# Design review: a minibinder for a RusA-like resolvase

The target is a RusA-like resolvase.

Target sequence: MIVMQKFVVPGEPVSKARHRVGRRNGRIVTYSDPKMVAAEKAVAAAYRKAAVPGPPLDVPVMLLARFYCETRRRKDLDNLLKLVSDALNGVAYVDDAQVEKIAAEVHRGDPNPRSEVWVIPLADPEPNAEEAAAA

Starting binder sequence: QEEFFEEEEEEEEERRRQIRRVRKLLRDFRKRLESDPSISIEWLEAMLIALRKLRSIVRSESGGEPDEEEEEVFKEIKNLIRMVKRMMRRQQ

Folding the sequences together gives this model.
Amino acid sequence: MIVMQKFVVPGEPVSKARHRVGRRNGRIVTYSDPKMVAAEKAVAAAYRKAAVPGPPLDVPVMLLARFYCETRRRKDLDNLLKLVSDALNGVAYVDDAQVEKIAAEVHRGDPNPRSEVWVIPLADPEPNAEEAAAA
Amino acid sequence: QEEFFEEEEEEEEERRRQIRRVRKLLRDFRKRLESDPSISIEWLEAMLIALRKLRSIVRSESGGEPDEEEEEVFKEIKNLIRMVKRMMRRQQ
Repeated sequence: MIVMQKFVVPGEPVSKARHRVGRRNGRIVTYSDPKMVAAEKAVAAAYRKAAVPGPPLDVPVMLLARFYCETRRRKDLDNLLKLVSDALNGVAYVDDAQVEKIAAEVHRGDPNPRSEVWVIPLADPEPNAEEAAAA
Repeated sequence: QEEFFEEEEEEEEERRRQIRRVRKLLRDFRKRLESDPSISIEWLEAMLIALRKLRSIVRSESGGEPDEEEEEVFKEIKNLIRMVKRMMRRQQ
């Protein structure tokens, strides 16, 4: 079974900035931007719509992304990629530590803003018969 | 006998879905390579890894004698690998 996926997230790519921190009762707390949360949900939904049903990948993966921004304003590629990578955590793969290779590009001034994403397993994703027998 | 036909039909449909998925991935790769002459070497290296993985998957899914569609897909994968390698050399 082929578990390599390509999917498209419509809309202007959203950057994941560092979480803002504050203090509450002497503890450091973090805040989530609603725009970032909505964007992460959109990434996960697009993946689930395109993906073959199944559990998250538990092997090393490669993540490819190309971001098409309508704005010509510079957005940091690392922050665009971080949003996608975090959104797929527990969705496409169990843990983002599994992402062992990354390639990403940004294209600006595109009239059709979107993110094109590939999730590619780097090891054989079909140990099922052997793992089922071992377990 | 009805159960055998149903199982065989499901396996054939799954095989057709897998081939369509591969063809879609290859179209996306070809489109990217043809539309972006300044594609980065890092992206080309990643595509090469992906194409080699697809080649391995298609070969293992054939099992026996591949049909015409599987042969065309396999040939396109090999062609794209050659194209990526050529483009990587030009950027070196």

All structures and outcomes here come from computed predictions, not from measurements.

## Step 1: Position 39

Mutating binder isoleucine 39 to valine leaves computed binding essentially unaltered. Either loop residue only grazes target Glu105, so the lost methyl group probably contributes little. The starting design remains the current lead.

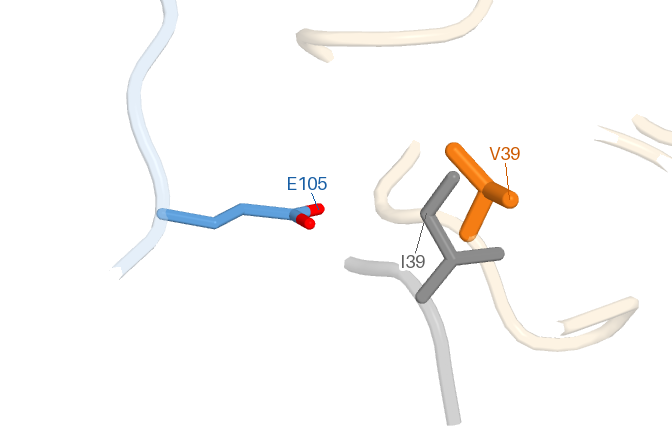
Isoleucine 39 to valine beside target Glu105, with the old side chain gray, the new one orange and the target blue. Throughout, dashed lines are the polar contacts of just the one model drawn; the text counts only contacts that most of the models share.

## Step 2: Position 32

The arginine 32 to tryptophan variant is likely to bind about as well as the current lead. In the binder's first helix, Arg32 lies against target Arg66, pairing two positive charges. Tryptophan keeps the packing, removes the like charge and reaches target Trp118, yet these apparent benefits bring no clear gain. Arginine stays.

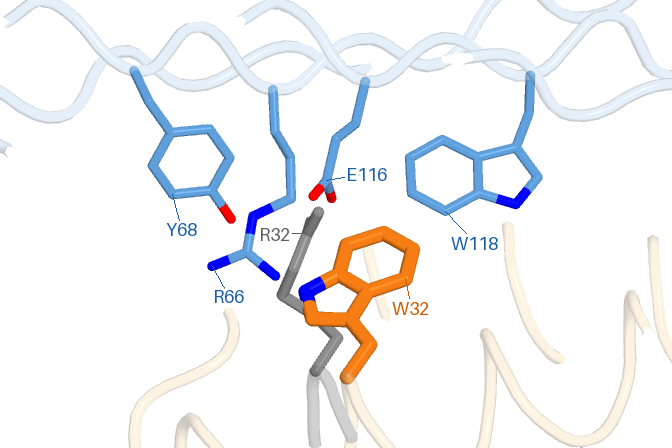
Arginine 32 to tryptophan, with target Arg66, Tyr68, Glu116 and Trp118.

## Step 3: Position 57

Isoleucine 57 to glutamate is predicted to make the binder more potent at binding than the current lead. Both side chains rest on target Ile2 from the second helix, so the contacts at this step do not explain the gain. A carboxylate may suit the backbone amides near the target's N-terminus. Glu57 is carried forward.

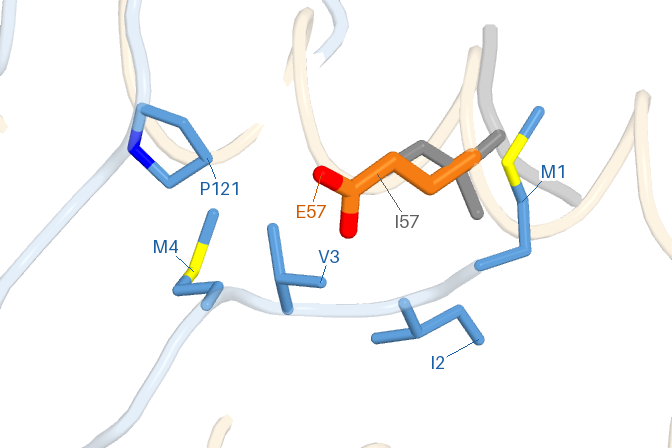
Isoleucine 57 to glutamate, with target Met1 through Met4 and Pro121.

## Step 4: Position 61

For glutamate 61 to methionine, the predicted call is no difference. Binder Glu61 touches target Met1 and hydrogen-bonds to its backbone, whereas methionine finds no lasting partner. Gains elsewhere, including a salt bridge from binder Asp36 to target Arg66, may offset the loss. Glu61 stays.

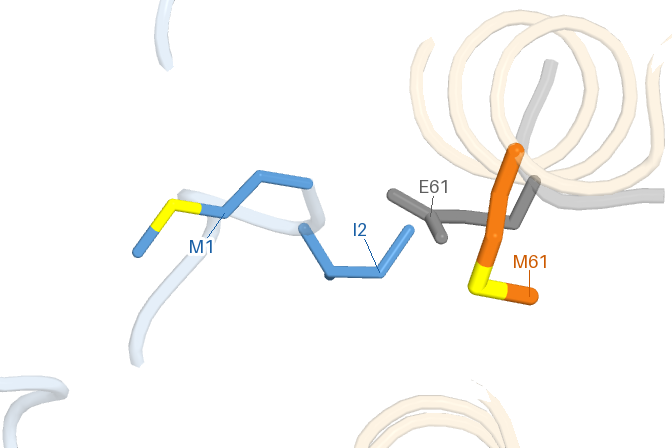
Glutamate 61 to methionine, with target Met1 and Ile2.

## Step 5: Position 46

Alanine 46 to histidine likely makes a looser binder than the current lead. Binder Ala46 sits against Met62 and Leu64 on a target strand. Histidine also reaches target Lys101 and Ala103, but binder Trp43 loses touch with target Ala65. The larger ring may disturb how the helix seats, so extra contacts need not help. Alanine is kept.

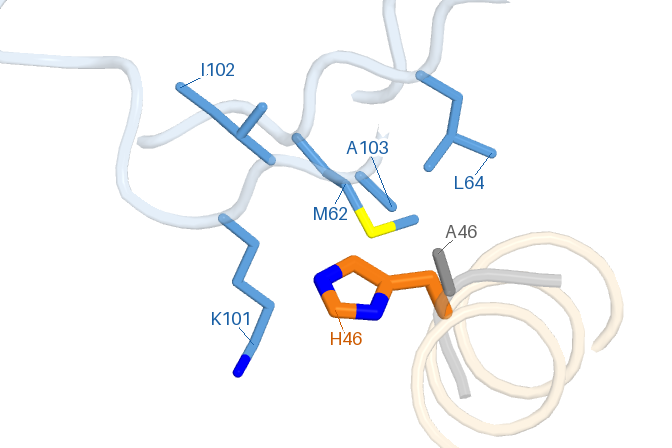
Alanine 46 to histidine, with target Met62, Leu64, Lys101 and Ala103.

## Step 6: Position 53

The computed result for lysine 53 to arginine is tighter binding. Binder Lys53 contacts target Met4 and Pro121 and forms a salt bridge with Asp124. Arginine keeps that bridge, lies along target Ile120, Leu122 and Ala123, and hydrogen-bonds to the backbone of Pro121 and Ala123. Its guanidinium group can donate hydrogen bonds in several directions, which plausibly explains the gain. Arg53 joins the current lead.

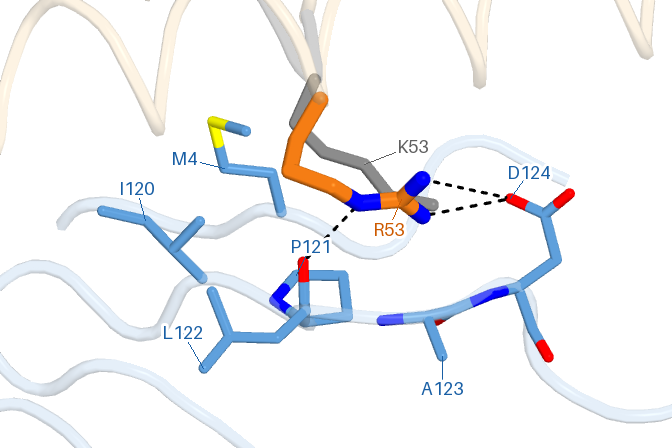
Lysine 53 to arginine, with target Met4 and Ile120 through Asp124.

## Step 7: Positions 53, 54, 57 and 60

A variant combining arginine 53 to leucine, leucine 54 to alanine, glutamate 57 to aspartate and serine 60 to asparagine is expected to bind far less avidly than the current lead. Beforehand, binder Arg53 holds its polar network, Leu54 meets target Met4, Glu57 bonds to the backbone of target Val3, and Ser60 skims target Asp124. The variant cannot be placed reliably on the target, so its contacts are unknown and no single mutation can be blamed. All four are dropped.

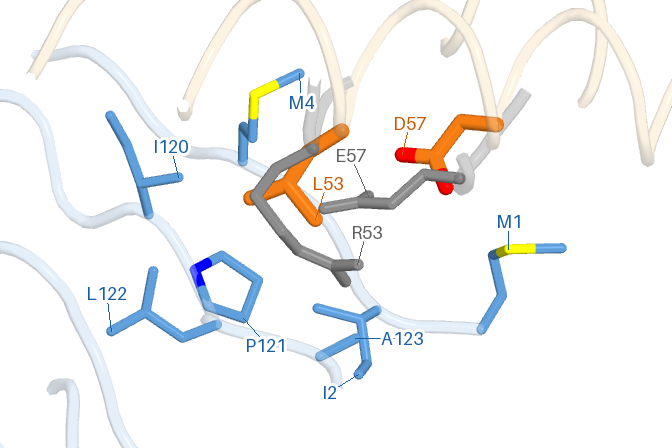
Arginine 53 to leucine and glutamate 57 to aspartate, with target Met1, Ile2, Met4 and Ile120 through Ala123.

## Step 8: Position 53

Arginine 53 to threonine is predicted to render the binder less potent at binding than the current lead. Threonine nestles against target Met4, Ile120 and Pro121, but appears too short to replace arginine's backbone hydrogen bonds and has no charge for target Asp124. Binder Asp28 also loses its hold on target Trp118. Arg53 stays.

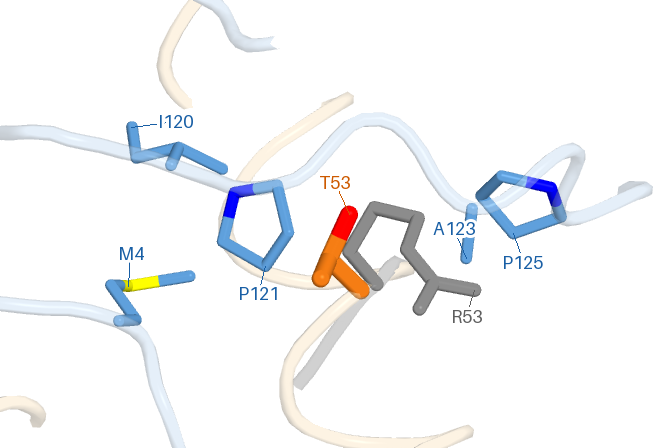
Arginine 53 to threonine, with the old binder overlaid on the new pose near target Met4, Ile120, Pro121 and Ala123.

## Step 9: Positions 14, 25, 50 and 57

For glutamate 14 to aspartate, leucine 25 to phenylalanine, alanine 50 to serine and glutamate 57 to lysine together, the predicted call is far worse. Binder Asp14 hardly reaches the target. Phe25 adds target Gln5 and Trp118 to leucine's contact with Met4, while neighboring binder Asp28 loses Trp118. Ser50 puts a polar side chain against hydrophobic target Ile120, and Lys57 trades the bond to target Val3 for a salt bridge with Asp124. Crowding, misplaced polarity or the lost hydrogen bond could each contribute, and none of the mutations is kept.

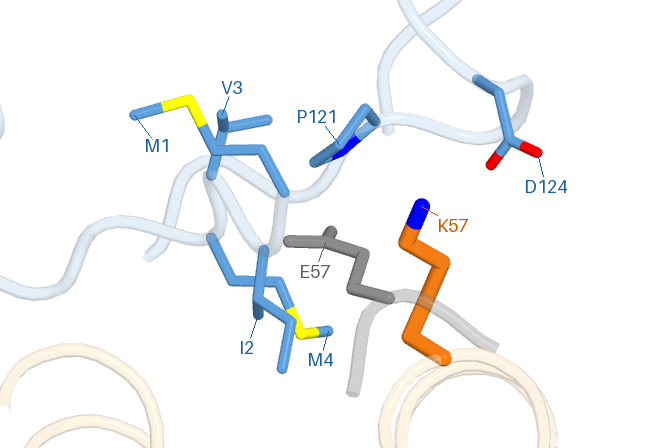
Glutamate 57 to lysine, with target Met1 through Met4, Pro121 and Asp124.

## Step 10: Position 53

Arginine 53 to tyrosine likely makes a far looser binder than the current lead. Tyrosine contacts target Met4 and Pro121 and bonds to the backbone of Val3, giving up the salt bridge to Asp124 and the backbone bonds to Pro121 and Ala123. Taken with threonine, this suggests that neither bulk nor a hydroxyl replaces a long, flexible cation. Arg53 is retained.

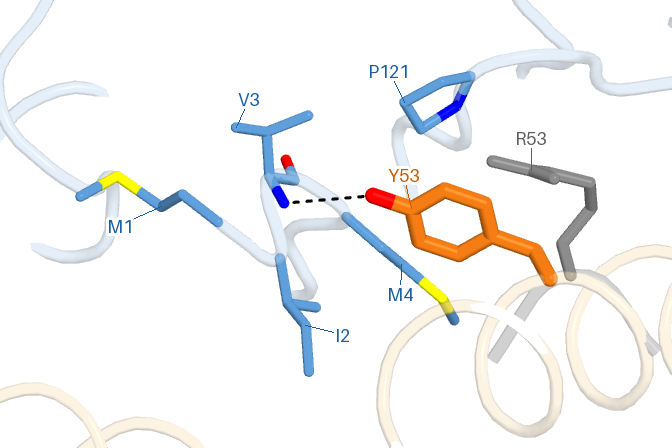
Arginine 53 to tyrosine, with the old binder overlaid on the new pose near target Met1 through Met4 and Pro121.

## Step 11: Position 49

Isoleucine 49 to leucine leaves computed binding about the same. Both isomers lie against target Met62 and Lys101. Leucine also reaches target Leu122, while binder Trp43 loses a hydrogen bond to target Glu105. The site seems to tolerate either branching pattern, and Ile49 stays.

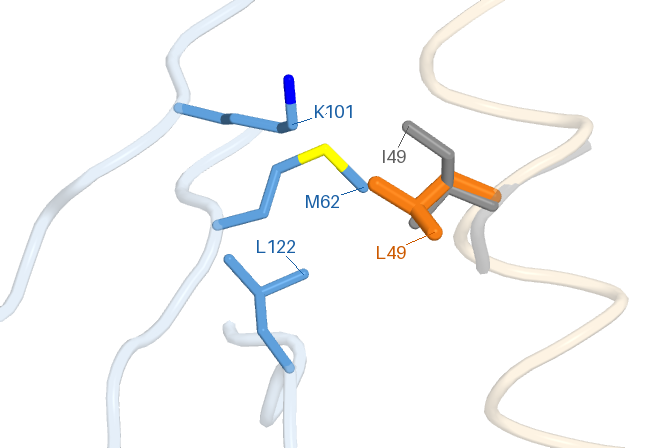
Isoleucine 49 to leucine, with target Met62, Lys101 and Leu122.

## Step 12: Position 21

The arginine 21 to histidine variant is expected to bind more avidly than the current lead. From the first helix, binder Arg21 stretches to target Val52. Histidine instead settles against target Ile2 and Gln5 and hydrogen-bonds to the backbone of Met4. Its compact, polar ring probably fits this N-terminal segment better. His21 is carried forward.

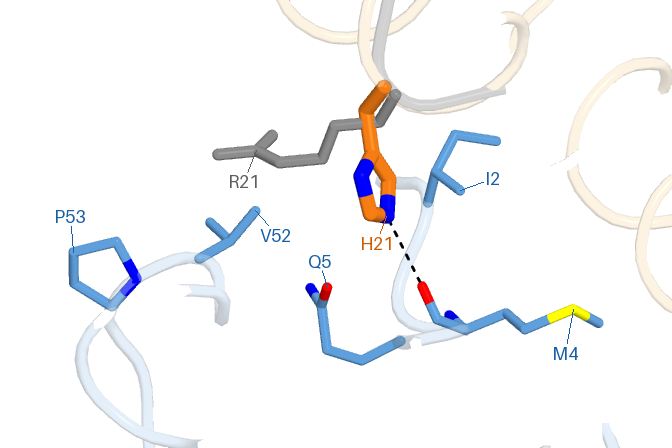
Arginine 21 to histidine, with target Ile2, Met4, Gln5 and Val52.

## Step 13: Position 25

Leucine 25 to valine is predicted to leave the binder far less potent at binding than the current lead. Binder Leu25 presses against target Met4 and Lys6, whereas the shorter valine only brushes them and Trp118. Binder His21, Phe29 and Arg53 also lose contacts, suggesting that the packing defect spreads. Valine's lower helix propensity may add to the cost. Leu25 stays.

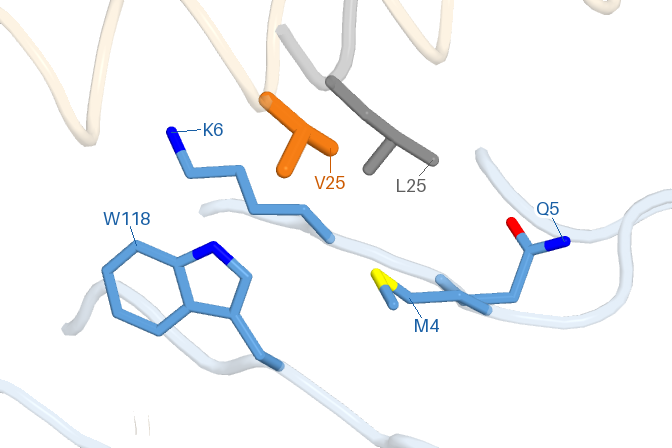
Leucine 25 to valine, with target Met4, Gln5, Lys6 and Trp118.

## Step 14: Position 18

For glutamine 18 to histidine, the predicted call is no difference. The side chain moves from target Met1 and Ile2 to Val3. Binder His21 and Val22 lose target Ile2, while binder Ala50 and Arg53 gain target Met4, in what looks like an even exchange. Gln18 stays.

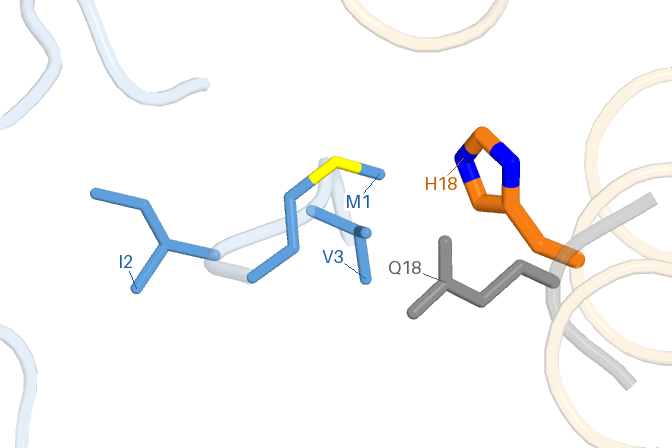
Glutamine 18 to histidine, with target Met1, Ile2 and Val3.

## Step 15: Positions 32, 38, 43 and 88

Together, arginine 32 to leucine, serine 38 to asparagine, tryptophan 43 to phenylalanine and methionine 88 to isoleucine likely make a tighter binder than the current lead. Binder Leu32 removes the like charge beside target Arg66 and contacts both Arg66 and Trp118, although tryptophan does the same in step 2 without benefit. Binder Phe43 keeps tryptophan's footing on target Leu64 and Ala103 through Glu105, exchanging Ala65 and Trp118 for Arg66. Binder positions 38 and 88 make no persistent target contact before or after.

The smaller Leu32 and Phe43 may fit the target's strands better together, but no mutation can be credited alone. All four are carried forward.

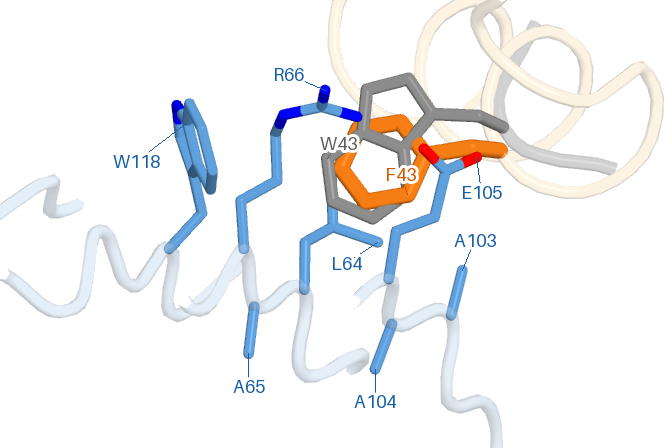
Tryptophan 43 to phenylalanine, with target Leu64 through Arg66, Ala103 through Glu105 and Trp118.

## Step 16: Position 81

The computed result for isoleucine 81 to methionine is essentially unchanged binding. Neither side chain engages the target from the binder's third helix, and the loss of contact between binder Phe29 and target Met4 has no evident cost. Ile81 stays.

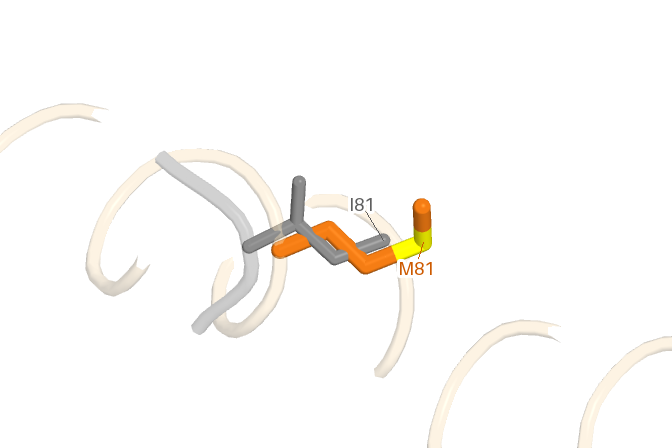
Isoleucine 81 to methionine, with no target residue near enough to draw.

## The resulting design

The best design overall comes from step 15. Its modelled interface is confident, and it is predicted to bind far better than the start. It carries the new residues His21, Leu32, Asn38, Phe43, Arg53, Glu57 and Ile88.

Final binder sequence: QEEFFEEEEEEEEERRRQIRHVRKLLRDFRKLLESDPNISIEFLEAMLIALRRLRSEVRSESGGEPDEEEEEVFKEIKNLIRMVKRMIRRQQ

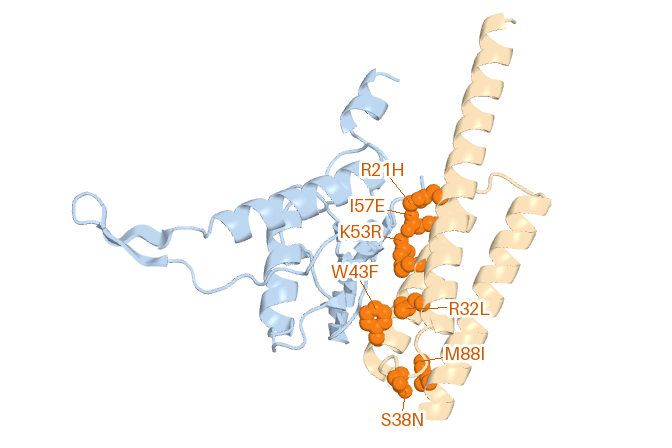
The final complex, with the target pale blue, the binder pale orange and side chains that differ from the start as orange spheres.

## What this target wants

The predictions favor two helices that lay hydrophobic side chains across the target's strands and offer hydrogen bonds to the backbone of adjoining loops. In the first helix, leucine at 25 reaches target Met4 and Lys6, while Phe29 and Leu32 cover target Trp118. In the second, the favored pattern is an aromatic at 43 over target Leu64, a small residue at 46 and either isoleucine or leucine at 49 against target Met62. Leu32 and Phe43 are supported only as part of a group.

Three polar binder residues each improve predicted binding as single mutations. His21 bonds to the backbone of target Met4, Glu57 to that of target Val3 and Met4 in the final model, and Arg53 to that of target Pro121 and Ala123 while pairing with Asp124.

The predictions argue against shortening binder Leu25 to valine, enlarging Ala46 to histidine, or replacing Arg53 with a neutral residue such as threonine or tyrosine. Aspartate and lysine at 57 appear only in poorly ranked combinations, so they are suspect but untested alone.